Substitutions in a minibinder against PTS sugar transporter subunit IIB

The target is PTS sugar transporter subunit IIB from Atopobiaceae.

Target sequence: MSGADGALVRIDSRLVHGQVVAAWVRAIGARRIVVANDEAAGNPMRQRVMRMAVPQGVEVLFETVSEAADTLRALGCGPTLAVVETPADALALVEAGVRPTVVNVGNLHMAAGKRRVAPAVAVDDGDRAALRALRERGVEVVVRRTPLVPEGSLDWL

Starting binder sequence: SGFSRAANRRFVERWLREAAGAIRDRRKFRQLRRLLRAADGNLSRALVVLDYFMGEAEDPGDLAFLKRFYRAVAERHRA

Backbone model:
Amino acid sequence: MSGADGALVRIDSRLVHGQVVAAWVRAIGARRIVVANDEAAGNPMRQRVMRMAVPQGVEVLFETVSEAADTLRALGCGPTLAVVETPADALALVEAGVRPTVVNVGNLHMAAGKRRVAPAVAVDDGDRAALRALRERGVEVVVRRTPLVPEGSLDWL
Amino acid sequence: SGFSRAANRRFVERWLREAAGAIRDRRKFRQLRRLLRAADGNLSRALVVLDYFMGEAEDPGDLAFLKRFYRAVAERHRA
């Protein structure tokens, strides 16, 4: 696991939305998005709305976290963007043997019990624990909403 | 129990007529309309669609209208 063109795992509470995903797909040259989320995998309407945000020519797969781990381990071609809802789901992929080049904390919605640590990122103790666990396993963690903005601080981790 | 599929389709269409005049982002309105019609009176599916477009709204007035629409569908779904 060493190439800059390896798999990127993005954490985004909204999974696939707007121009943010298109920007990341273009930045890493991905031809495939794997949405690793158990609820989305069983929700055809949610899949349909998310497909609207996927650029033409890019394949999208909606899988459970467990299925996505199998798919991501098996990939032998081209860079892939994997998207998960939470830091815990990113950790689950890594615990299942997925070896991302980087885990990108892109968007974590504010909710009860969370504290804002960046413009698009709010976390609780569980989120921080999962992100620390990723770093302990040697995974690079970065805070970055889009490819065009500077990386955010991790002082709160 | 509650409302028939056909009654729910009419309920959503009434709100879509109001949305046609209220939503400023015309491309997003057309997408919203297409997807709510595909939901075909299934209010759980309609809520998924409305939630998505609330997250996509850039115009504050559009967001405010979508929140009202969502609340109305959610209340009806619970009835």
């Amino acid at each position: 696991m060493s190439g800059a063109d390896g798999a990127l795992v993005r954490i985004d509470s909204r999974l696939v939305h707007g121009q943010v995903v298109a920007a990341w797909v273009r930045a890493i040259g991905a031809r495939r998005i794997v949405v690793a989320n158990d609820e989305a995998a069983g929700n055809p309407m949610r899949q349909r709305v998310m497909r609207m945000a996927v650029p033409q020519g890019v394949e999208v797969l909606f899988e459970t976290v467990s299925e996505a781990a199998d798919t991501l381990r098996a990939l032998g071609c081209g860079p892939t963007l994997a998207v998960v809802e939470t830091p815990a789901d990113a950790l689950a992929l890594v615990e299942a043997g997925v070896r991302p080049t980087v885990v990108n904390v892109g968007n974590l919605h504010m909710a009860a019990g969370k504290r804002r640590v960046a413009p698009a990122v709010a976390v609780d103790d569980g989120d921080r624990a999962a992100l620390r666990a990723l770093r302990e396993r040697g995974v690079e963690v970065v805070v970055r909403r889009t490819p065009l903005v500077p990386e955010g601080s991790l002082d709160w981790l | 129990s509650g409302f028939s599929r056909a009654a729910n389709r009419r309920f959503v269409e009434r709100w879509l007529r109001e949305a046609a005049g209220a939503i400023r982002d015309r491309r997003k309105f057309r997408q919203l309309r297409r997807l709510l019609r595909a939901a075909d009176g299934n209010l759980s599916r309609a809520l998924v669609v409305l939630d998505y477009f609330m997250g996509e709204a850039e115009d504050p007035g559009d967001l405010a209208f979508l929140k009202r629409f969502y609340r109305a569908v959610a209340e009806r779904h619970r009835a």

All structures and outcomes here are a model's predictions, plausible but never checked by experiment.

The first design, V48I, ranks lower than the starting binder. V48, on binder helix 3, rests against target M45 and R46. Isoleucine adds only one carbon, yet the model can no longer place the binder reliably, so the cause is unclear. The starting binder remains the current lead.

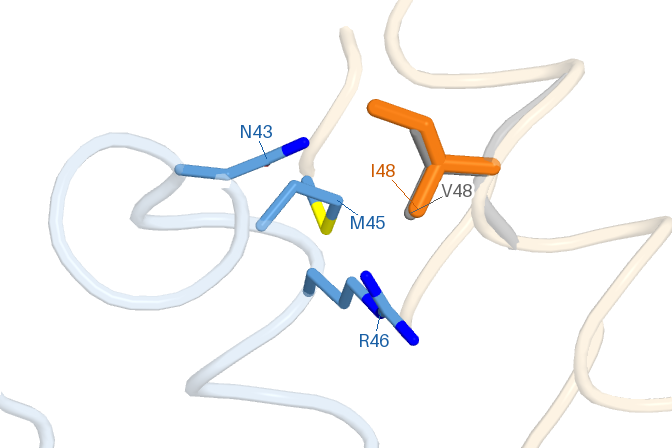
V48I overlaid on the earlier pose near target N43, M45 and R46, with the old side chain gray, the new one orange and target residues blue. Only one of the repeated predictions is pictured each time, with dashes for its possible hydrogen bonds; the description keeps to bonds found in a majority of the models.

A38L/E56Q is predicted to be damaging. In the lead, A38 on helix 2 grazes target M45 and R48. E56 on helix 3 forms a salt bridge with target R14, lies against H17 and hydrogen-bonds to the G18 backbone. Neutral glutamine cannot form that salt bridge, which may matter, but the new pose is uncertain and either substitution could be responsible.

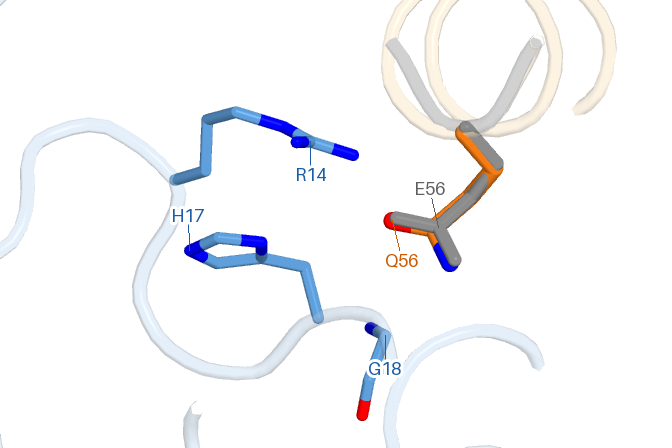
E56Q overlaid on the earlier pose, with target R14, H17 and G18.

R45S/Y52L gives a predicted loss. On binder helix 3, R45 lies along target M45, while Y52 covers target V49 and M52. Both replacements are smaller and might leave this hydrophobic patch less well covered, although no dependable complex emerges to show it.

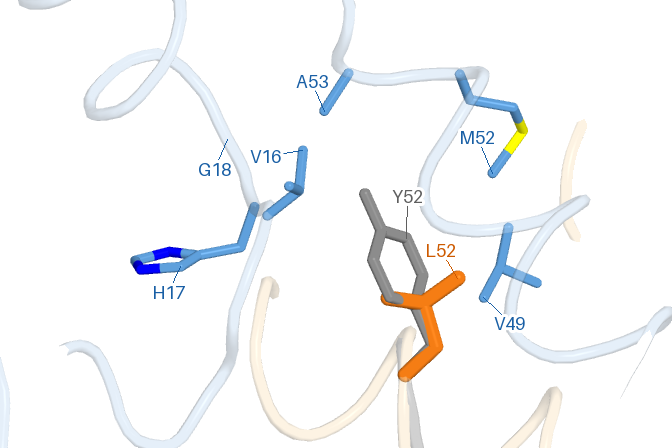
Y52L overlaid on the earlier pose, with target residues including H17, V49 and M52.

Q31Y/V48W ranks worse than the current lead. Q31 on binder helix 2 contacts target M52, and binder V48 sits against target M45 and R46. Two bulky aromatic rings may be hard to fit here, but the binder's placement is too uncertain to identify a clash.

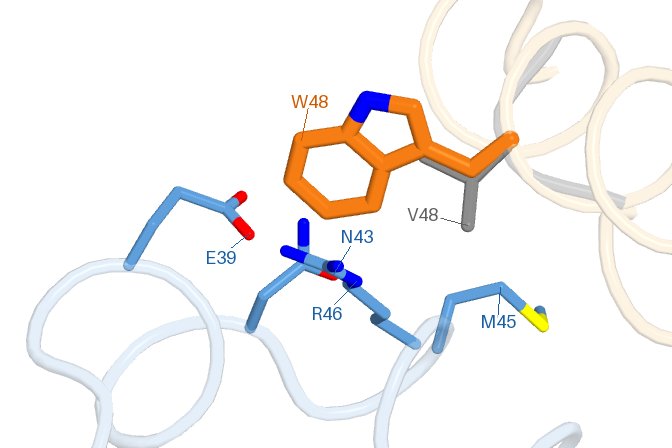
V48W overlaid on the earlier pose, with target E39, N43, M45 and R46.

L35D is predicted to be deleterious. L35 on binder helix 2 nestles against target R48 and M52, and the variant has no reliable pose. The likely problem is that aspartate removes nonpolar surface and puts a charge beside methionine, a cost that the nearby arginine apparently does not repay.

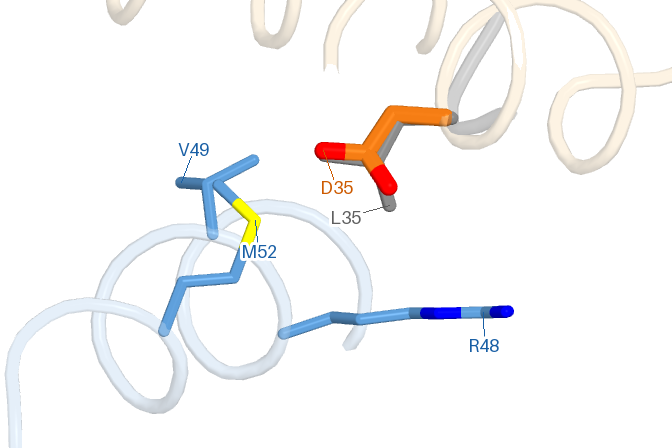
L35D overlaid on the earlier pose, with target R48, V49 and M52.

With V49I, the design ranks lower. The binder's V49, on helix 3, touches target M45, and the model loses confidence in the complex when it becomes isoleucine. Since both side chains are hydrophobic and branched, limited room is a possible explanation.

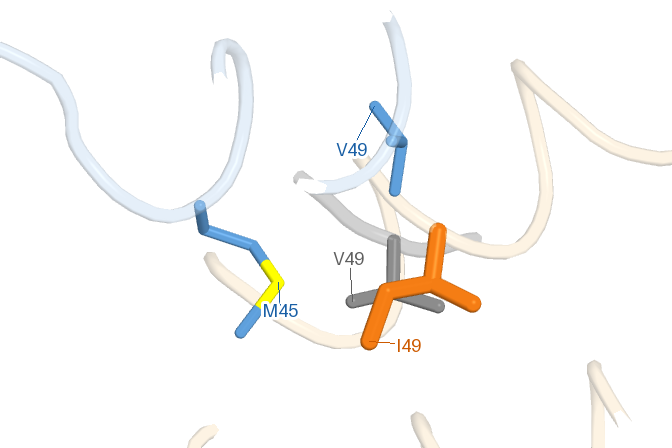
Binder substitution V49I beside target M45 and V49.

A38E/V48I is predicted to be advantageous. Where binder A38 made only glancing contact, E38 reaches target R48 and forms a salt bridge. Binder I48 meets target M45 and R46 just as valine did. Because V48I alone ranks lower, the gain points to A38E, probably through the new charge pair. Both substitutions are carried forward in the new lead.

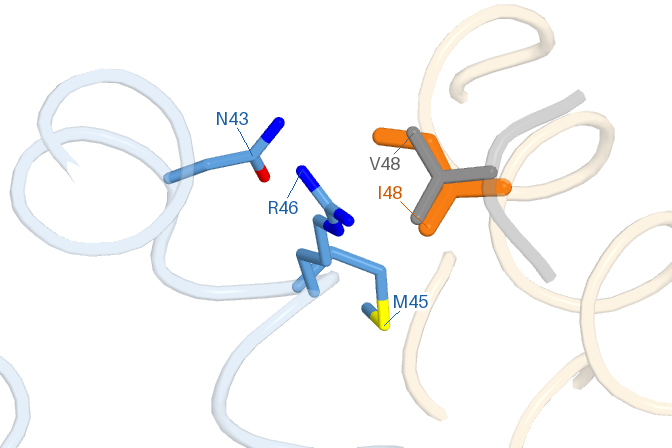
V48I beside target N43, M45 and R46.

R45Y/E56Q ranks worse than this lead. Binder Y45 keeps the contact with target M45. Q56 retains the hydrogen bond to the target G18 backbone but gives up the salt bridge to R14, which pairs with binder D51 instead. Binder F53 also loses its contact with target M52, and binder G55 its backbone hydrogen bond to R14. The new pairing seems not to offset these losses, though neither substitution can be blamed alone.

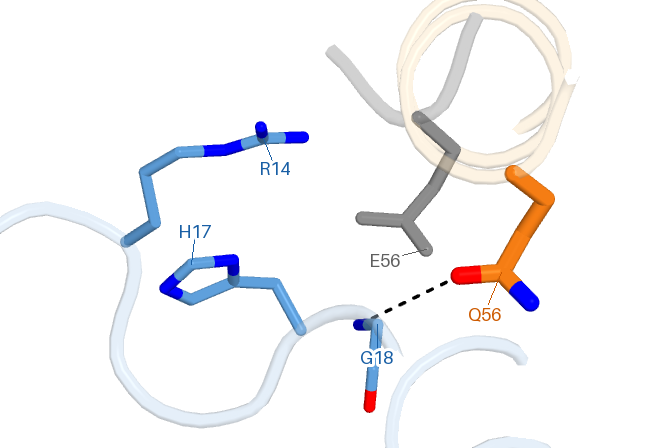
E56Q beside target R14, H17 and G18.

R34K is predicted to be neutral and is not adopted. R34 on binder helix 2 sits close to target R48, placing two positive charges together. Lysine is also positive and stays nearby, so any repulsion presumably persists.

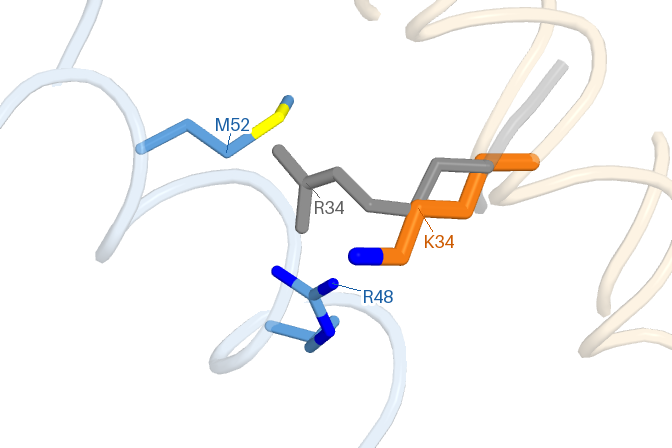
R34K beside target R48 and M52.

E38D brings a large predicted loss. The lead's E38 pairs with target R48, whereas the aspartate variant cannot be placed with confidence. The charge is the same but the side chain is one carbon shorter, suggesting that this salt bridge depends on the reach and geometry of glutamate.

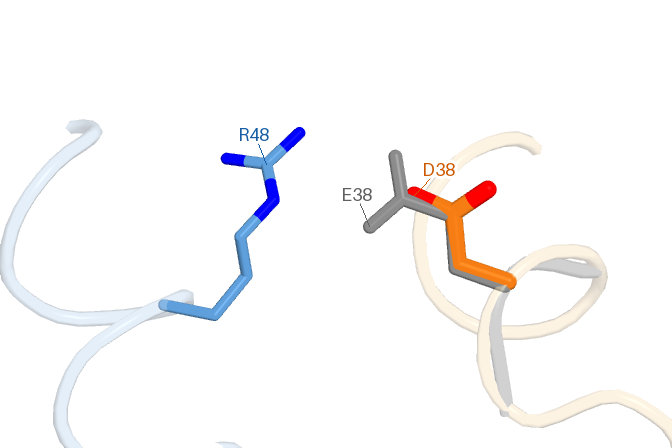
E38D overlaid on the earlier pose, with target R48.

Q31F/E56Q ranks far lower. In the lead, Q31 only brushes target M52, while E56 engages target R14 and the G18 backbone. The variant yields no trustworthy pose. As in the earlier designs containing E56Q, losing the charge is a plausible cause, but each has a second substitution that could also account for the result.

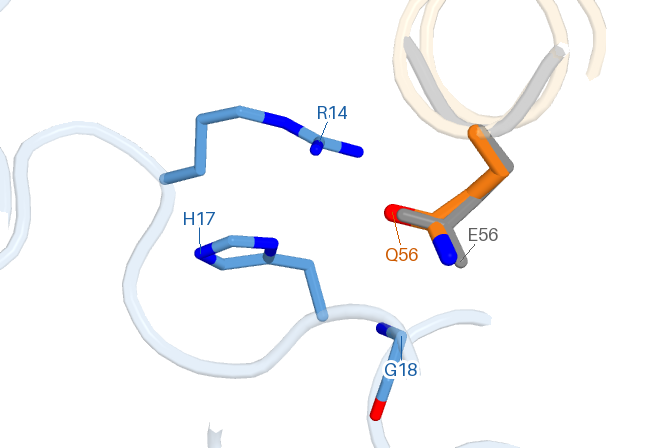
E56Q overlaid on the earlier pose, near target R14, H17 and G18.

A39G/E56V is predicted to be strongly deleterious. A39 on binder helix 2 has only slight contact with target M45, but glycine tends to destabilize helices. Valine at binder position 56 cannot make glutamate's side-chain bonds to target R14 and G18. Either effect could contribute, and the modelled complex is too uncertain to say more.

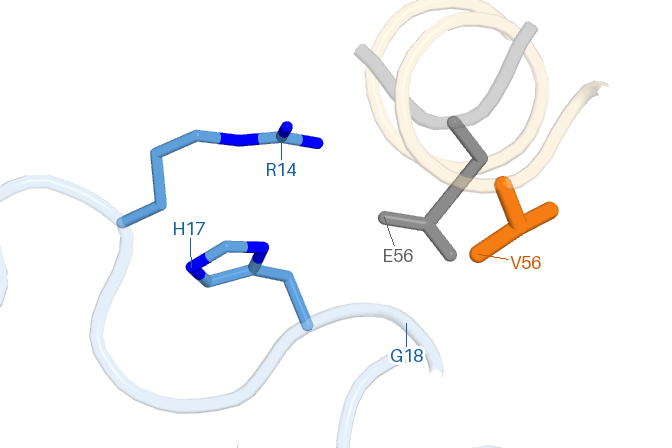
E56V beside target R14, H17 and G18.

Y52G/E56F ranks about level with the current lead. Removing the binder's Y52 ring gives up its packing against target V49 and M52, leaving glycine in faint contact with H17 and V49. Binder F56 exchanges glutamate's polar bonds for packing against target G18, V49, M52 and A53, so one ring may be standing in for the other. Binder D51 gains a salt bridge to target R14 and a backbone hydrogen bond with H17, while binder L35 loses target M52 and binder G55 loses its bond to R14. These changes appear to balance, and the lead is unchanged.

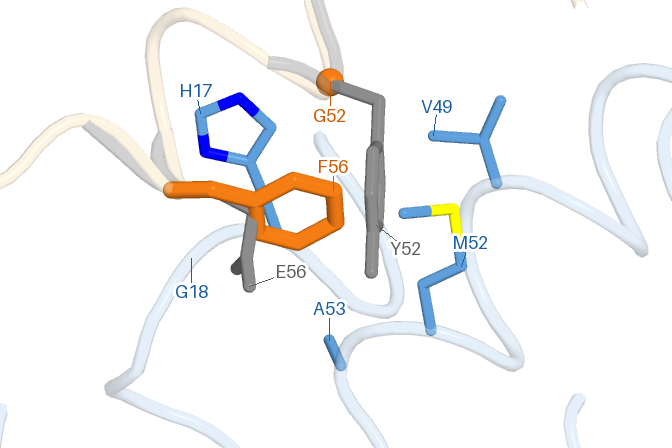
Y52G and E56F, with the old binder overlaid on the new pose, near target H17, G18, V49, M52 and A53.

R45D is predicted to be strongly beneficial. Both arginine and aspartate at this helix 3 position lie against target M45, so the contacts do not explain the gain. One possibility is longer-range electrostatics: the target site carries R14, R46 and R48, and exchanging a positive binder charge for a negative one should suit it. R45D joins A38E/V48I in the current lead.

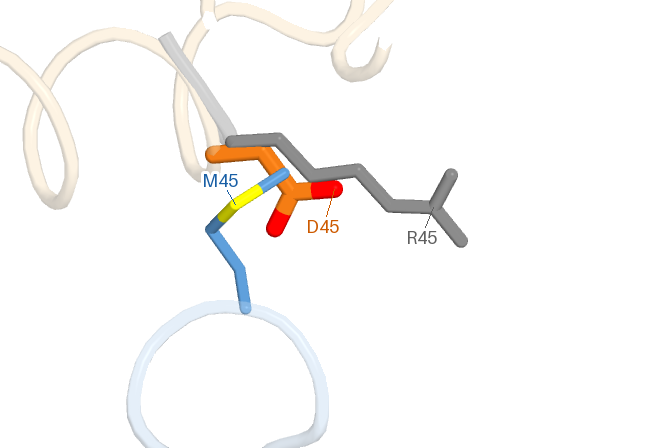
R45D beside target M45.

R37E is predicted to be tolerated, with no gain, and is left out. Neither side chain at this position on binder helix 2 makes lasting contact with the target. The contrast with R45D suggests that the location of a charge reversal matters more than the binder's net charge.

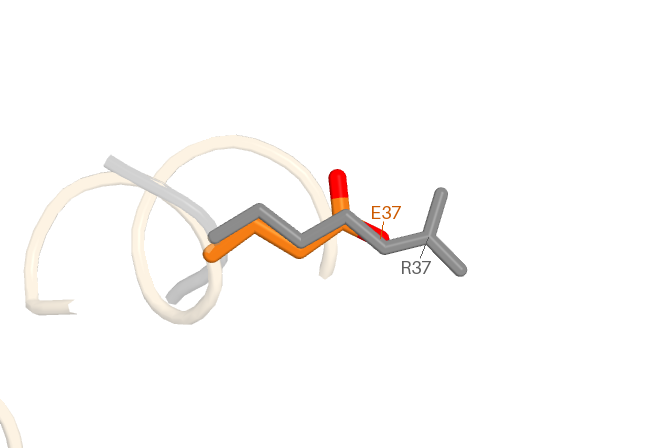
R37E, with no target residue close enough to be drawn.

R17A leaves the ranking essentially unchanged and is not kept. Position 17 is on binder helix 1 and has no stable target contact as either arginine or alanine, which probably explains why removing its charge does little.

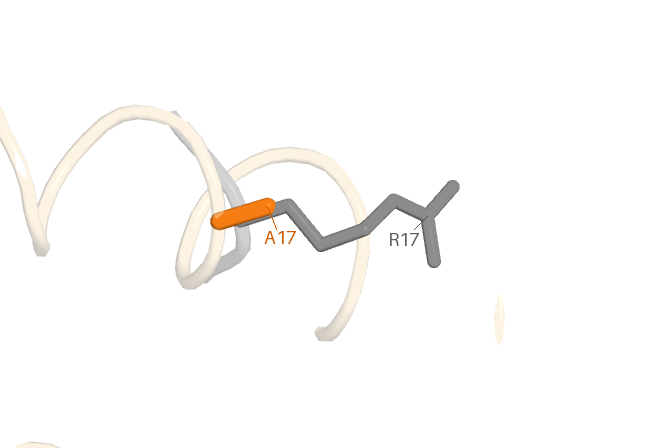
R17A, with no target residue near enough to show.

R34K/D51E is predicted to be neutral, so the lead stands. Binder K34 again leaves a positive charge near target R48. On helix 3, neither the lead's D51 nor the longer E51 holds a contact with the target, so the extra reach appears to add nothing.

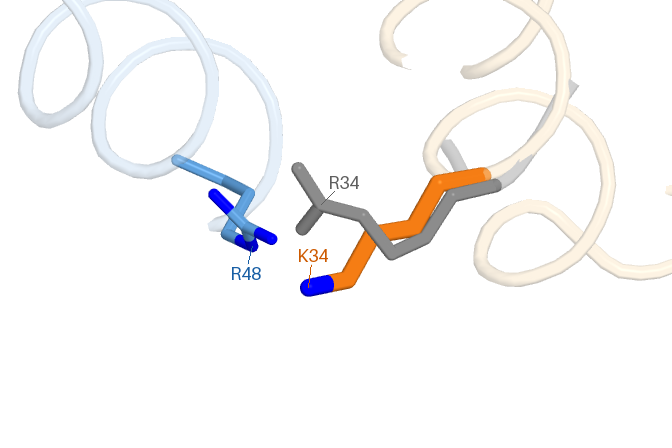
R34K beside target R48.

R37E/A64R ranks about the same as the current lead and is not carried forward. The positions lie on binder helices 2 and 4, and neither engages the target consistently before or after substitution, in keeping with the flat result.

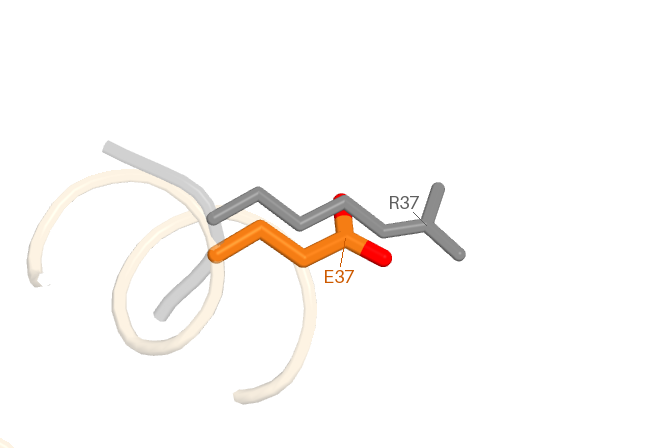
R37E, with no target residue within drawing range.

A79Q gives neither a predicted gain nor a loss and is not adopted. This residue ends the binder chain in a loop, where neither alanine nor glutamine settles against the target.

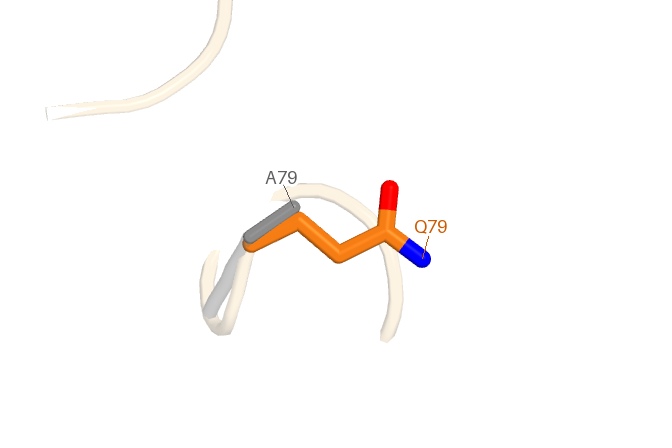
A79Q, with no target residue close enough to appear.

The best design overall is A38E/R45D/V48I, which ranks far higher than the starting binder and has a confidently predicted interface.

Final binder sequence: SGFSRAANRRFVERWLREAAGAIRDRRKFRQLRRLLREADGNLSDALIVLDYFMGEAEDPGDLAFLKRFYRAVAERHRA

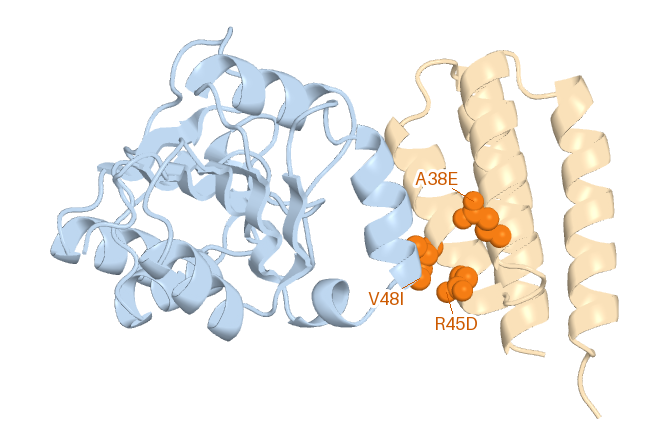
The whole final complex, with the target pale blue, the binder pale orange and the A38E, R45D and V48I side chains as orange spheres.

The predictions favor a binder that covers the target's hydrophobic M45, V49 and M52 and offers acidic side chains to the arginines around them. Binder helices 2 and 3 carry this interface. Its nonpolar center uses leucine at 35, valine at 49, a branched aliphatic residue at 48 and aromatic rings at 52 and 53, with Q31 also touching target M52. Isoleucine at binder position 48 is carried along without evidence that it improves on valine.

Among the binder's charged positions, the predictions favor glutamate at 38, long enough to reach target R48, and aspartate over arginine at 45. Binder E56 holds target R14 and the G18 backbone, supported by the bond from the binder's G55 backbone to R14. Phenylalanine at 56 together with glycine at 52 is a comparably ranked alternative.

The substitutions to avoid are aspartate at binder position 35 or 38 and isoleucine at 49. Glutamine or valine at 56 and aromatic rings at 31 or 48 are also suspect, although they appear only in paired substitutions. Changes at binder positions 17, 37, 64 and 79, outside the contact surface, are predicted to offer little.